# Fitting a nanobody to a HicB-like antitoxin

How can a binder cover nonpolar side chains while accommodating the charged groups beside them? That is the problem posed by this site on a HicB-like antitoxin domain-containing protein from Caulobacter. Its strands present methionine and leucine alongside aspartate, one loop is acidic, and a helical stretch carries glutamine, tryptophan and histidine.

Target sequence: MIRRRNYRIVLKTLSVEDGGGYLATVPDLPGCMSDGATEAEVLTNIEDAIAQWIDHALSEGRKIPEPDRHYRYGT

Starting nanobody (VHH) sequence: EVQLVESGGGLVQAGGSLRLFCAASGFTVSDNQISWLRQAPGKRREWVALILYGGATLYADSVKDRFTISRDNAKNTVSLQMNSLKPEDTAIYFCARLPPFGDREIDSDYDYWGQGTQVTVSS

Structure prediction before any mutation:
């Protein structure tokens, strides 16, 4: 089973108080997030987190949420 | 063997401060993500704070700006500094390890748990 990687990724910089670097979250996949010291690092890490989230959800028999179609409209 | 052991709980007056510690063994805290969660009497366990692999920190709205999660990689510990404590912060506090696929809000997504430490905030 192969899933398309069209999920919206929300990326934000973090203050020093919040540990610095970058946080990535995936609104359509509850709890899916990762961080990294650089933008490139966090984008790699979030792709891994998405894959692991999907693999775990399938192992639990859960349905995989589809990406929000409205975010795909402008591409 | 993976273990998490909480300490630092106790009785404190409202407005006071307390620092909790979570000692990890069998894994390194810097290569993992660790939450503090709490369970008040008669309530479901709730997520409090999370420190991610890269050191990013997240907090529940109810504790934001009062609690600070941090880690000490040399001592292999995670701590929770709790300031401006309120009676509603009274709970058993747990540290737990969250796998990369886990949702911080779902108890069954955590793979290892400490036994908990009691925090009681008197009015």
């Amino acid at each position: 089973m192969i899933r398309r990687r069209n999920y919206r990724i929300v990326l934000k910089t973090l203050s020093v108080e919040d540990g610095g670097g970058y946080l990535a979250t995936v609104p359509d996949l509850p709890g899916c997030m990762s961080d990294g010291a650089t933008e490139a690092e966090v984008l790699t890490n979030i792709e891994d987190a998405i894959a692991q989230w999907i693999d775990h959800a399938l192992s639990e028999g859960r349905k995989i949420p589809e990406p929000d179609r409205h975010y795909r409209y402008g591409t | 063997e993976v273990q998490l052991v909480e300490s630092g709980g106790g009785l404190v007056q409202a407005g006071g401060s307390l620092r909790l510690f979570c000692a990890a063994s069998g894994f390194t805290v810097s290569d993992n993500q660790i939450s503090w969660l709490r369970q008040a009497p008669g309530k479901r366990r709730e997520w409090v704070a999370l420190i991610l692999y890269g050191g990013a920190t997240l907090y529940a709205d109810s504790v934001k700006d009062r609690f600070t999660i941090s880690r000490d990689n040399a001592k292999n510990t995670v701590s929770l500094q709790m300031n401006s404590l309120k009676p509603e912060d009274t709970a058993i506090y747990f540290c737990a390890r969250l796998p990369p696929f886990g949702d911080r809000e779902i108890d069954s997504d955590y793979d290892y748990w400490g036994q908990g430490t009691q925090v009681t905030v008197s009015s």

The nanobody meets the site through its CDR2 and CDR3 loops. All structures and effects on binding here are computed predictions, not measurements. Each variant carries one binder mutation and is compared with the template, meaning the best design so far. Numbering is sequential along each chain.

## 1. Phe101Leu

Binder Phe101, in CDR3, rests against target Gln52 and His56. After Phe101Leu, how does binding compare with the template's?

Result: It is predicted to be far worse, and the variant has no reliable placement on the target. Leucine is also hydrophobic, but probably cannot replace a broad, flat ring against the helix.

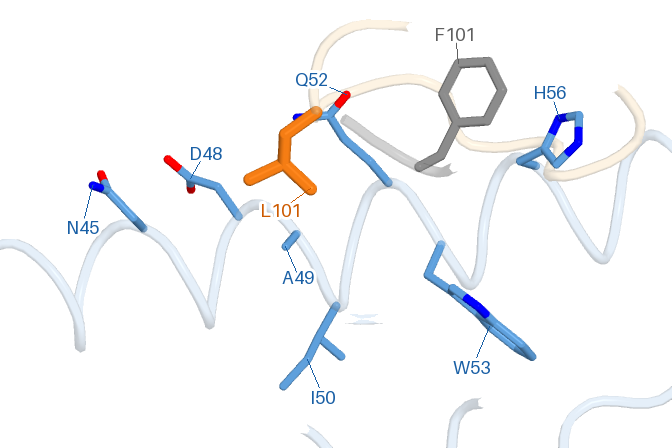
Phe101Leu laid onto the template's pose, with the old side chain gray, the new one orange and target residues, including Gln52, Trp53 and His56, blue. In every panel, a dashed line is a polar contact in that particular model; the text follows the consensus of the predictions, so the two can differ.

## 2. Leu58Ile

Binder Leu58, in CDR2, lies against target Met33. Does Leu58Ile affect binding?

Result: It does not appear to in the prediction, so the template stays. Ile58 keeps the methionine contact, and binder Leu52 gains one with target Ser34. Either aliphatic shape seems to suit the flexible methionine.

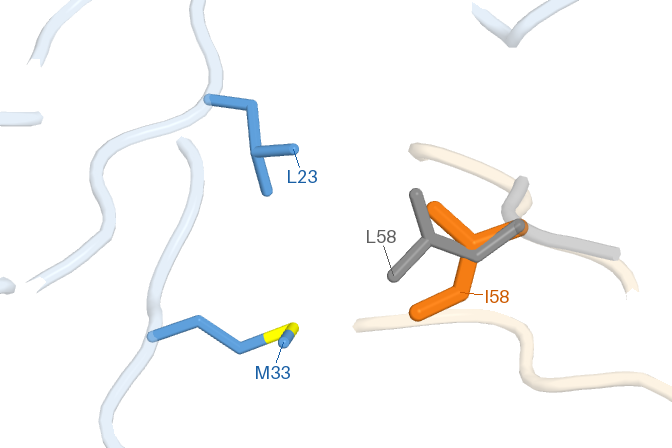
Leu58Ile beside target Leu23 and Met33.

## 3. Gly55Tyr

The backbone of binder Gly55, in CDR2, hydrogen-bonds to target Asp35. Is Gly55Tyr an upgrade?

Result: No, a predicted downgrade, with the binding geometry left uncertain. Glycine allows backbone angles that other residues resist, so tyrosine may distort or crowd the turn around the aspartate.

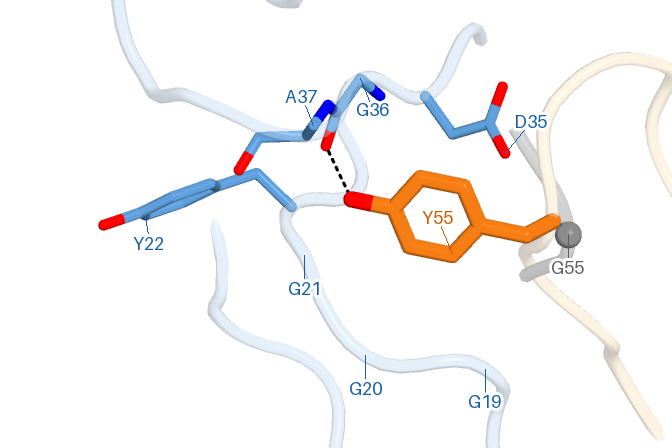
Gly55Tyr with nearby target residues, including Gly19, Asp35 and Gly36.

## 4. Leu52Gly

Binder Leu52, in CDR2, sits against target Met33 and Asp35. Is Leu52Gly a gain or a loss for binding?

Result: A loss, as modelled, and no dependable complex emerges. Removing the side chain likely takes away nonpolar cover for the target strand and loosens the loop.

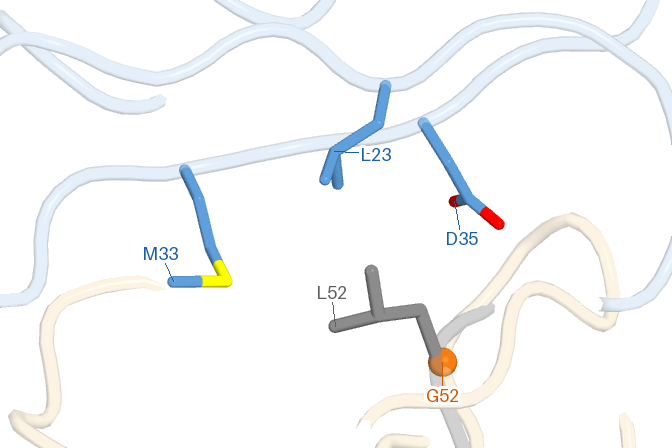
Leu52Gly laid onto the template's pose, with target Leu23, Met33 and Asp35.

## 5. Leu52Trp

Leu52Trp puts an indole ring where that same leucine meets target Met33 and Asp35. Does it make the nanobody bind better?

Result: No, predicted binding is far worse, with no trustworthy docking. Tryptophan offers ample hydrophobic surface, so the likely trouble is its bulk and rigid shape.

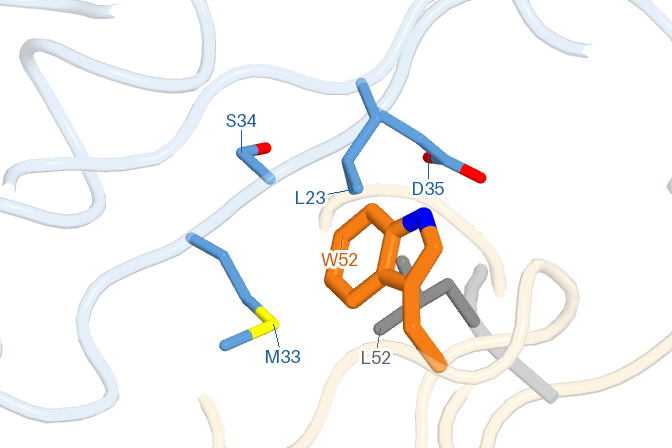
Leu52Trp facing target Leu23, Met33, Ser34 and Asp35.

## 6. Asp103Phe

Binder Asp103, in CDR3, lies against Gly31 in a target loop. How does Asp103Phe compare with the template?

Result: It is expected to bind worse, and its contacts cannot be assigned with confidence. A small polar group may fit this loop better than a phenyl ring, although size and charge change together here.

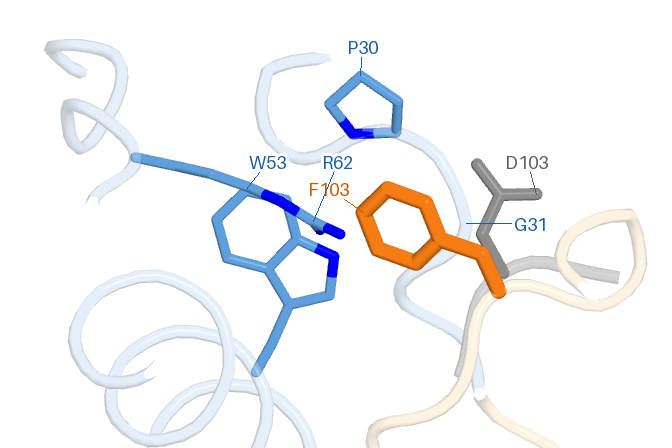
Asp103Phe near target Pro30, Gly31, Trp53 and Arg62.

## 7. Leu52Thr

Leu52Thr shortens the binder side chain touching target Met33 and Asp35 and adds a hydroxyl. Does this affect binding?

Result: It seems to: computed binding weakens, and the nanobody's position becomes uncertain. Threonine branches close to the backbone and probably lacks leucine's nonpolar reach toward the methionine.

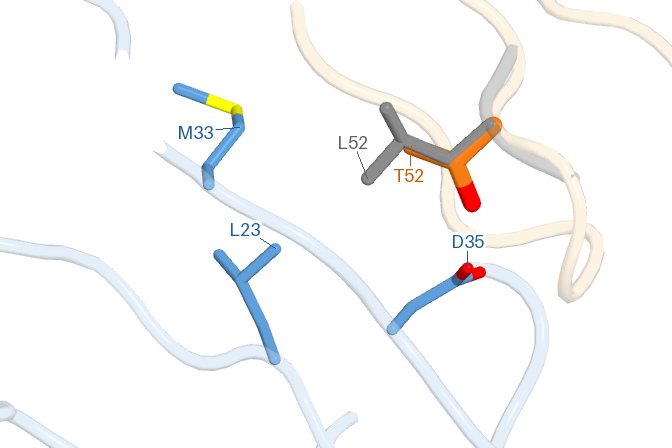
Leu52Thr overlaid on the template's pose, with target Leu23, Met33 and Asp35.

## 8. Tyr59Gly

Binder Tyr59, in CDR2, only grazes target Asp18. Is Tyr59Gly an upgrade?

Result: No, the prediction is more of a sidegrade, and tyrosine stays. Gly59 makes no consistent contact with the target. Losing a whole ring with so little effect suggests that it contributes little to the interface.

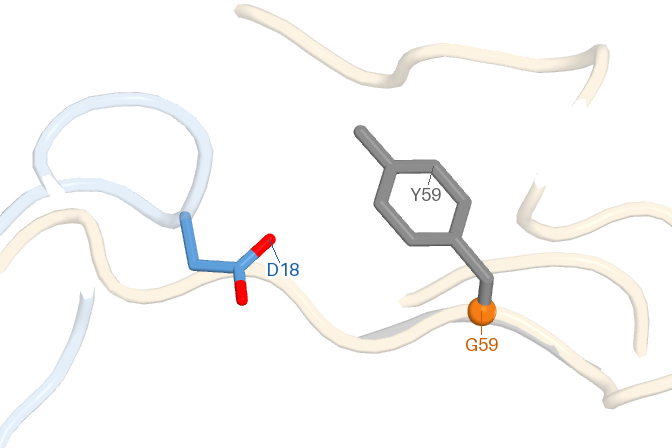
Tyr59Gly near target Asp18.

## 9. Phe101Asn

Phe101Asn swaps the binder ring lying on target Gln52 and His56 for a small amide. Is that a gain or a loss?

Result: A predicted loss, without a well-defined bound arrangement. Asparagine, like leucine, presumably misses the ring's packing. The contacts do not explain why leucine fares worse.

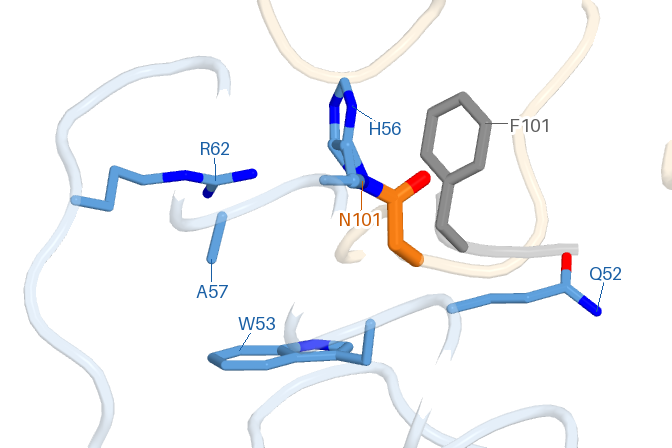
Phe101Asn with target residues including Gln52, Trp53 and His56.

## 10. Arg104Phe

Binder Arg104, in CDR3, just brushes target Met33. Does Arg104Phe make the nanobody bind better?

Result: No, it is modelled to bind worse, and no convincing complex forms. So faint a contact does not explain the drop, though arginine might help to shape CDR3 or keep it solvated.

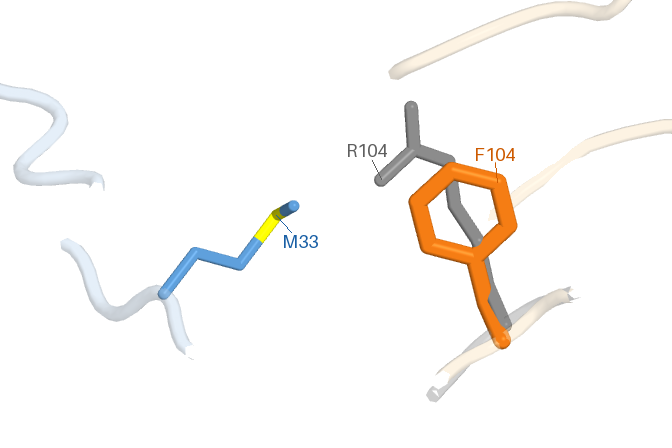
Arg104Phe near target Met33.

## 11. Tyr53Pro

Binder Tyr53, in CDR2, makes only glancing contact with target Asp35. After Tyr53Pro, how does binding compare with that of the template, still the starting design?

Result: It is predicted to be better, and this variant becomes the template. Pro53 also only grazes Asp35, while binder Leu52 adds packing against target Ser34. That contact appears with Leu58Ile too, without benefit, so the likelier reason is that proline restricts the backbone to a shape suited to the target.

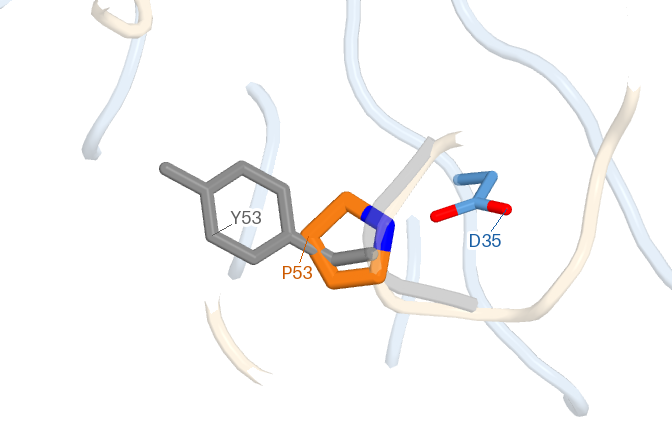
Tyr53Pro beside target Asp35.

## 12. Leu52Tyr

Binder Leu52 now spans target Met33, Ser34 and Asp35. Does Leu52Tyr affect binding?

Result: It seems to: predicted binding weakens sharply, and the placement is unreliable. Both aromatic replacements cost more than glycine or threonine, suggesting a confined space where overfilling is worse than underfilling.

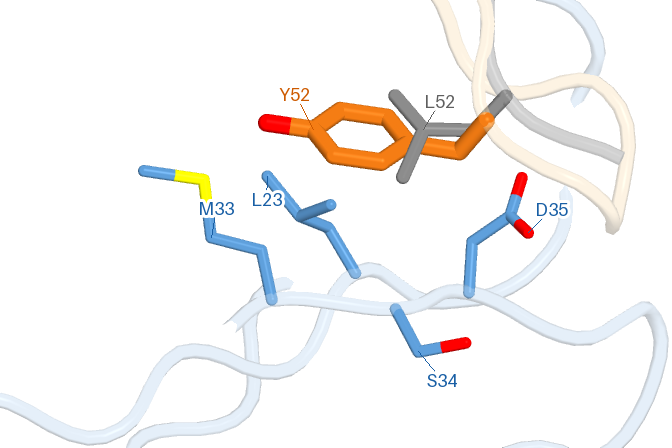
Leu52Tyr facing target Leu23, Met33, Ser34 and Asp35.

## 13. Gly54His

Binder Gly54, in CDR2, hydrogen-bonds through its backbone to target Asp35. Is Gly54His an upgrade?

Result: No, a computed sidegrade, which is not carried forward. His54 keeps the bond and presses against target Asp35 and Gly36, while binder Leu58 reaches target Leu23. The cost of accommodating a sizeable polar ring may cancel the added packing.

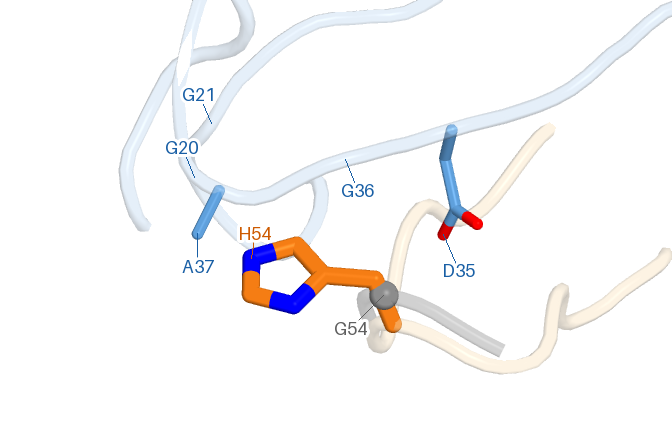
Gly54His with target residues including Asp35, Gly36 and Ala37.

## 14. Gly102Thr

Binder Gly102, in CDR3, lightly touches target Gly31. Is Gly102Thr a gain or a loss for binding?

Result: A large predicted loss, leaving no credible bound geometry. The slight original contact cannot account for this. Glycine may permit a tight bend or close approach that seats the neighbouring binder Phe101, and a branched side chain could obstruct either.

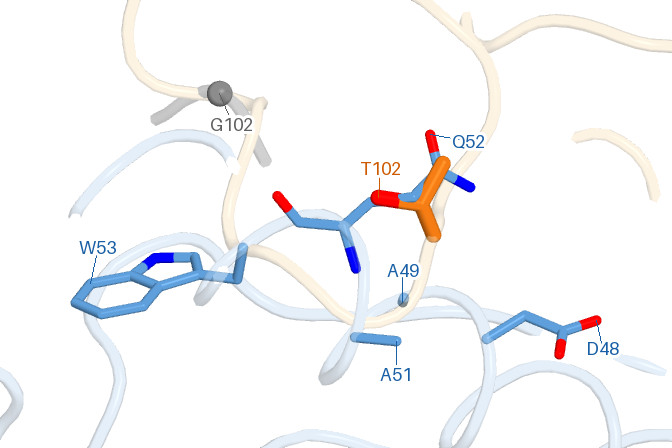
Gly102Thr laid onto the template's pose, near target residues including Ala49, Gln52 and Trp53.

## 15. Gly54Ala

Gly54Ala adds a methyl group to a binder residue whose backbone bonds to target Asp35. Does it make the nanobody bind better?

Result: Yes, predicted binding goes up, and Ala54 joins Pro53 in the template. Alanine retains the hydrogen bond and nestles against target Asp35 and Gly36. Histidine touches the same residues without a gain, so the methyl group probably supplies that packing with less crowding or desolvation. It may also steady the loop.

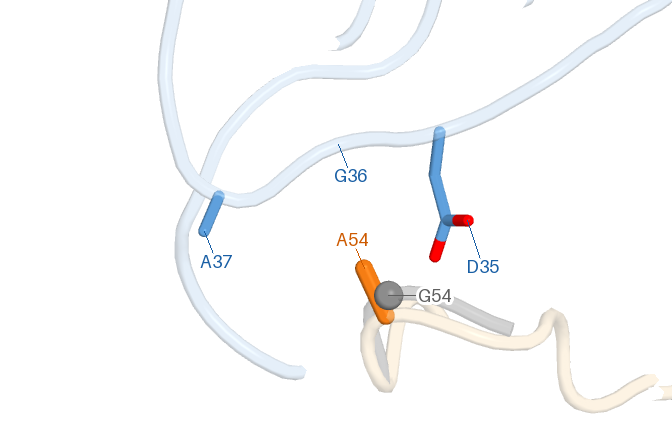
Gly54Ala beside target Asp35, Gly36 and Ala37.

## 16. Thr57Lys

Binder Thr57, in CDR2, shares a backbone-to-backbone hydrogen bond with target Asp18. How does Thr57Lys compare with the template?

Result: It is expected to bind better, and Lys57 is carried forward. The backbone bond persists, and lysine now also lies against Asp18. A positive charge plausibly complements the acidic loop bearing target Glu17 and Asp18, although no salt bridge is seen.

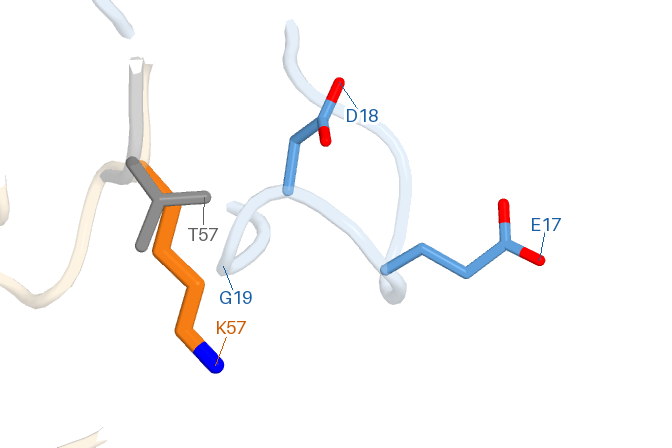
Thr57Lys beside target Glu17, Asp18 and Gly19.

## 17. Ala56Ser

Binder Ala56, in CDR2, rests against target Asp35 and hydrogen-bonds to it through the backbone. Does Ala56Ser affect binding?

Result: It seems to: modelled binding weakens, so alanine stays. Serine keeps both interactions and adds a side-chain hydrogen bond to Asp35, while binder Leu52 gains contact with target Leu23. These contacts do not explain the decline. Possibly the new bond fails to repay the cost of stripping water from the hydroxyl.

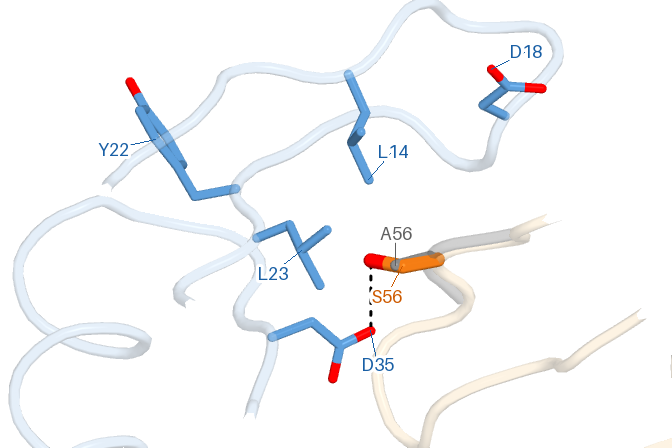
Ala56Ser with target residues including Asp18, Leu23 and Asp35.

## What this target wants from a binder

The best design is Tyr53Pro + Gly54Ala + Thr57Lys. It is predicted to bind far better than the starting nanobody, and its interface is modelled with confidence.

Final sequence: EVQLVESGGGLVQAGGSLRLFCAASGFTVSDNQISWLRQAPGKRREWVALILPAGAKLYADSVKDRFTISRDNAKNTVSLQMNSLKPEDTAIYFCARLPPFGDREIDSDYDYWGQGTQVTVSS

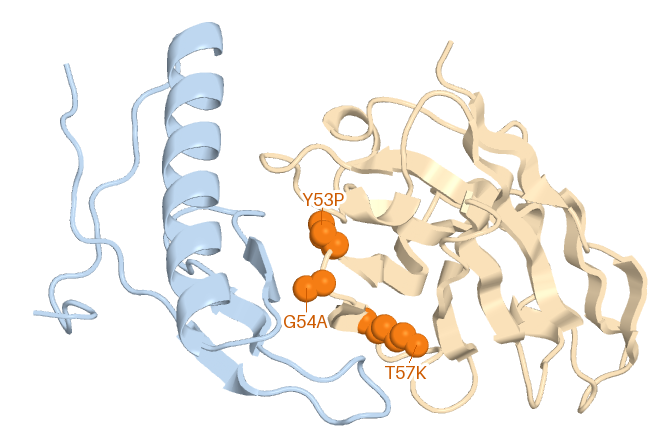
The whole final complex, with the target pale blue, the binder pale orange and the side chains of Tyr53Pro + Gly54Ala + Thr57Lys as orange spheres.

The predictions favor a compact CDR2 that offers backbone hydrogen bonds to target Asp35 from binder Ala54, Gly55 and Ala56, with Pro53 probably holding the shape. Binder position 52 does best with leucine against target Met33, Ser34 and Asp35, while position 58 accepts leucine or isoleucine against the same methionine. At the acidic target loop, lysine is preferred to threonine at binder position 57.

In CDR3, the predictions favor keeping the aromatic Phe101, which in the final complex lies against target Trp53 and His56. Binder Pro100 meets target Gln52, and binder Asp103 meets target Gly31. Binder Gly102 is worth retaining despite its minimal contact.

The binder changes they disfavor are small or aromatic residues at 52, tyrosine at 55, serine at 56, loss of the ring at 101, threonine at 102 and phenylalanine at 103 or 104. Overall, they appear to reward loop shape and well-matched side-chain size more than added contacts alone.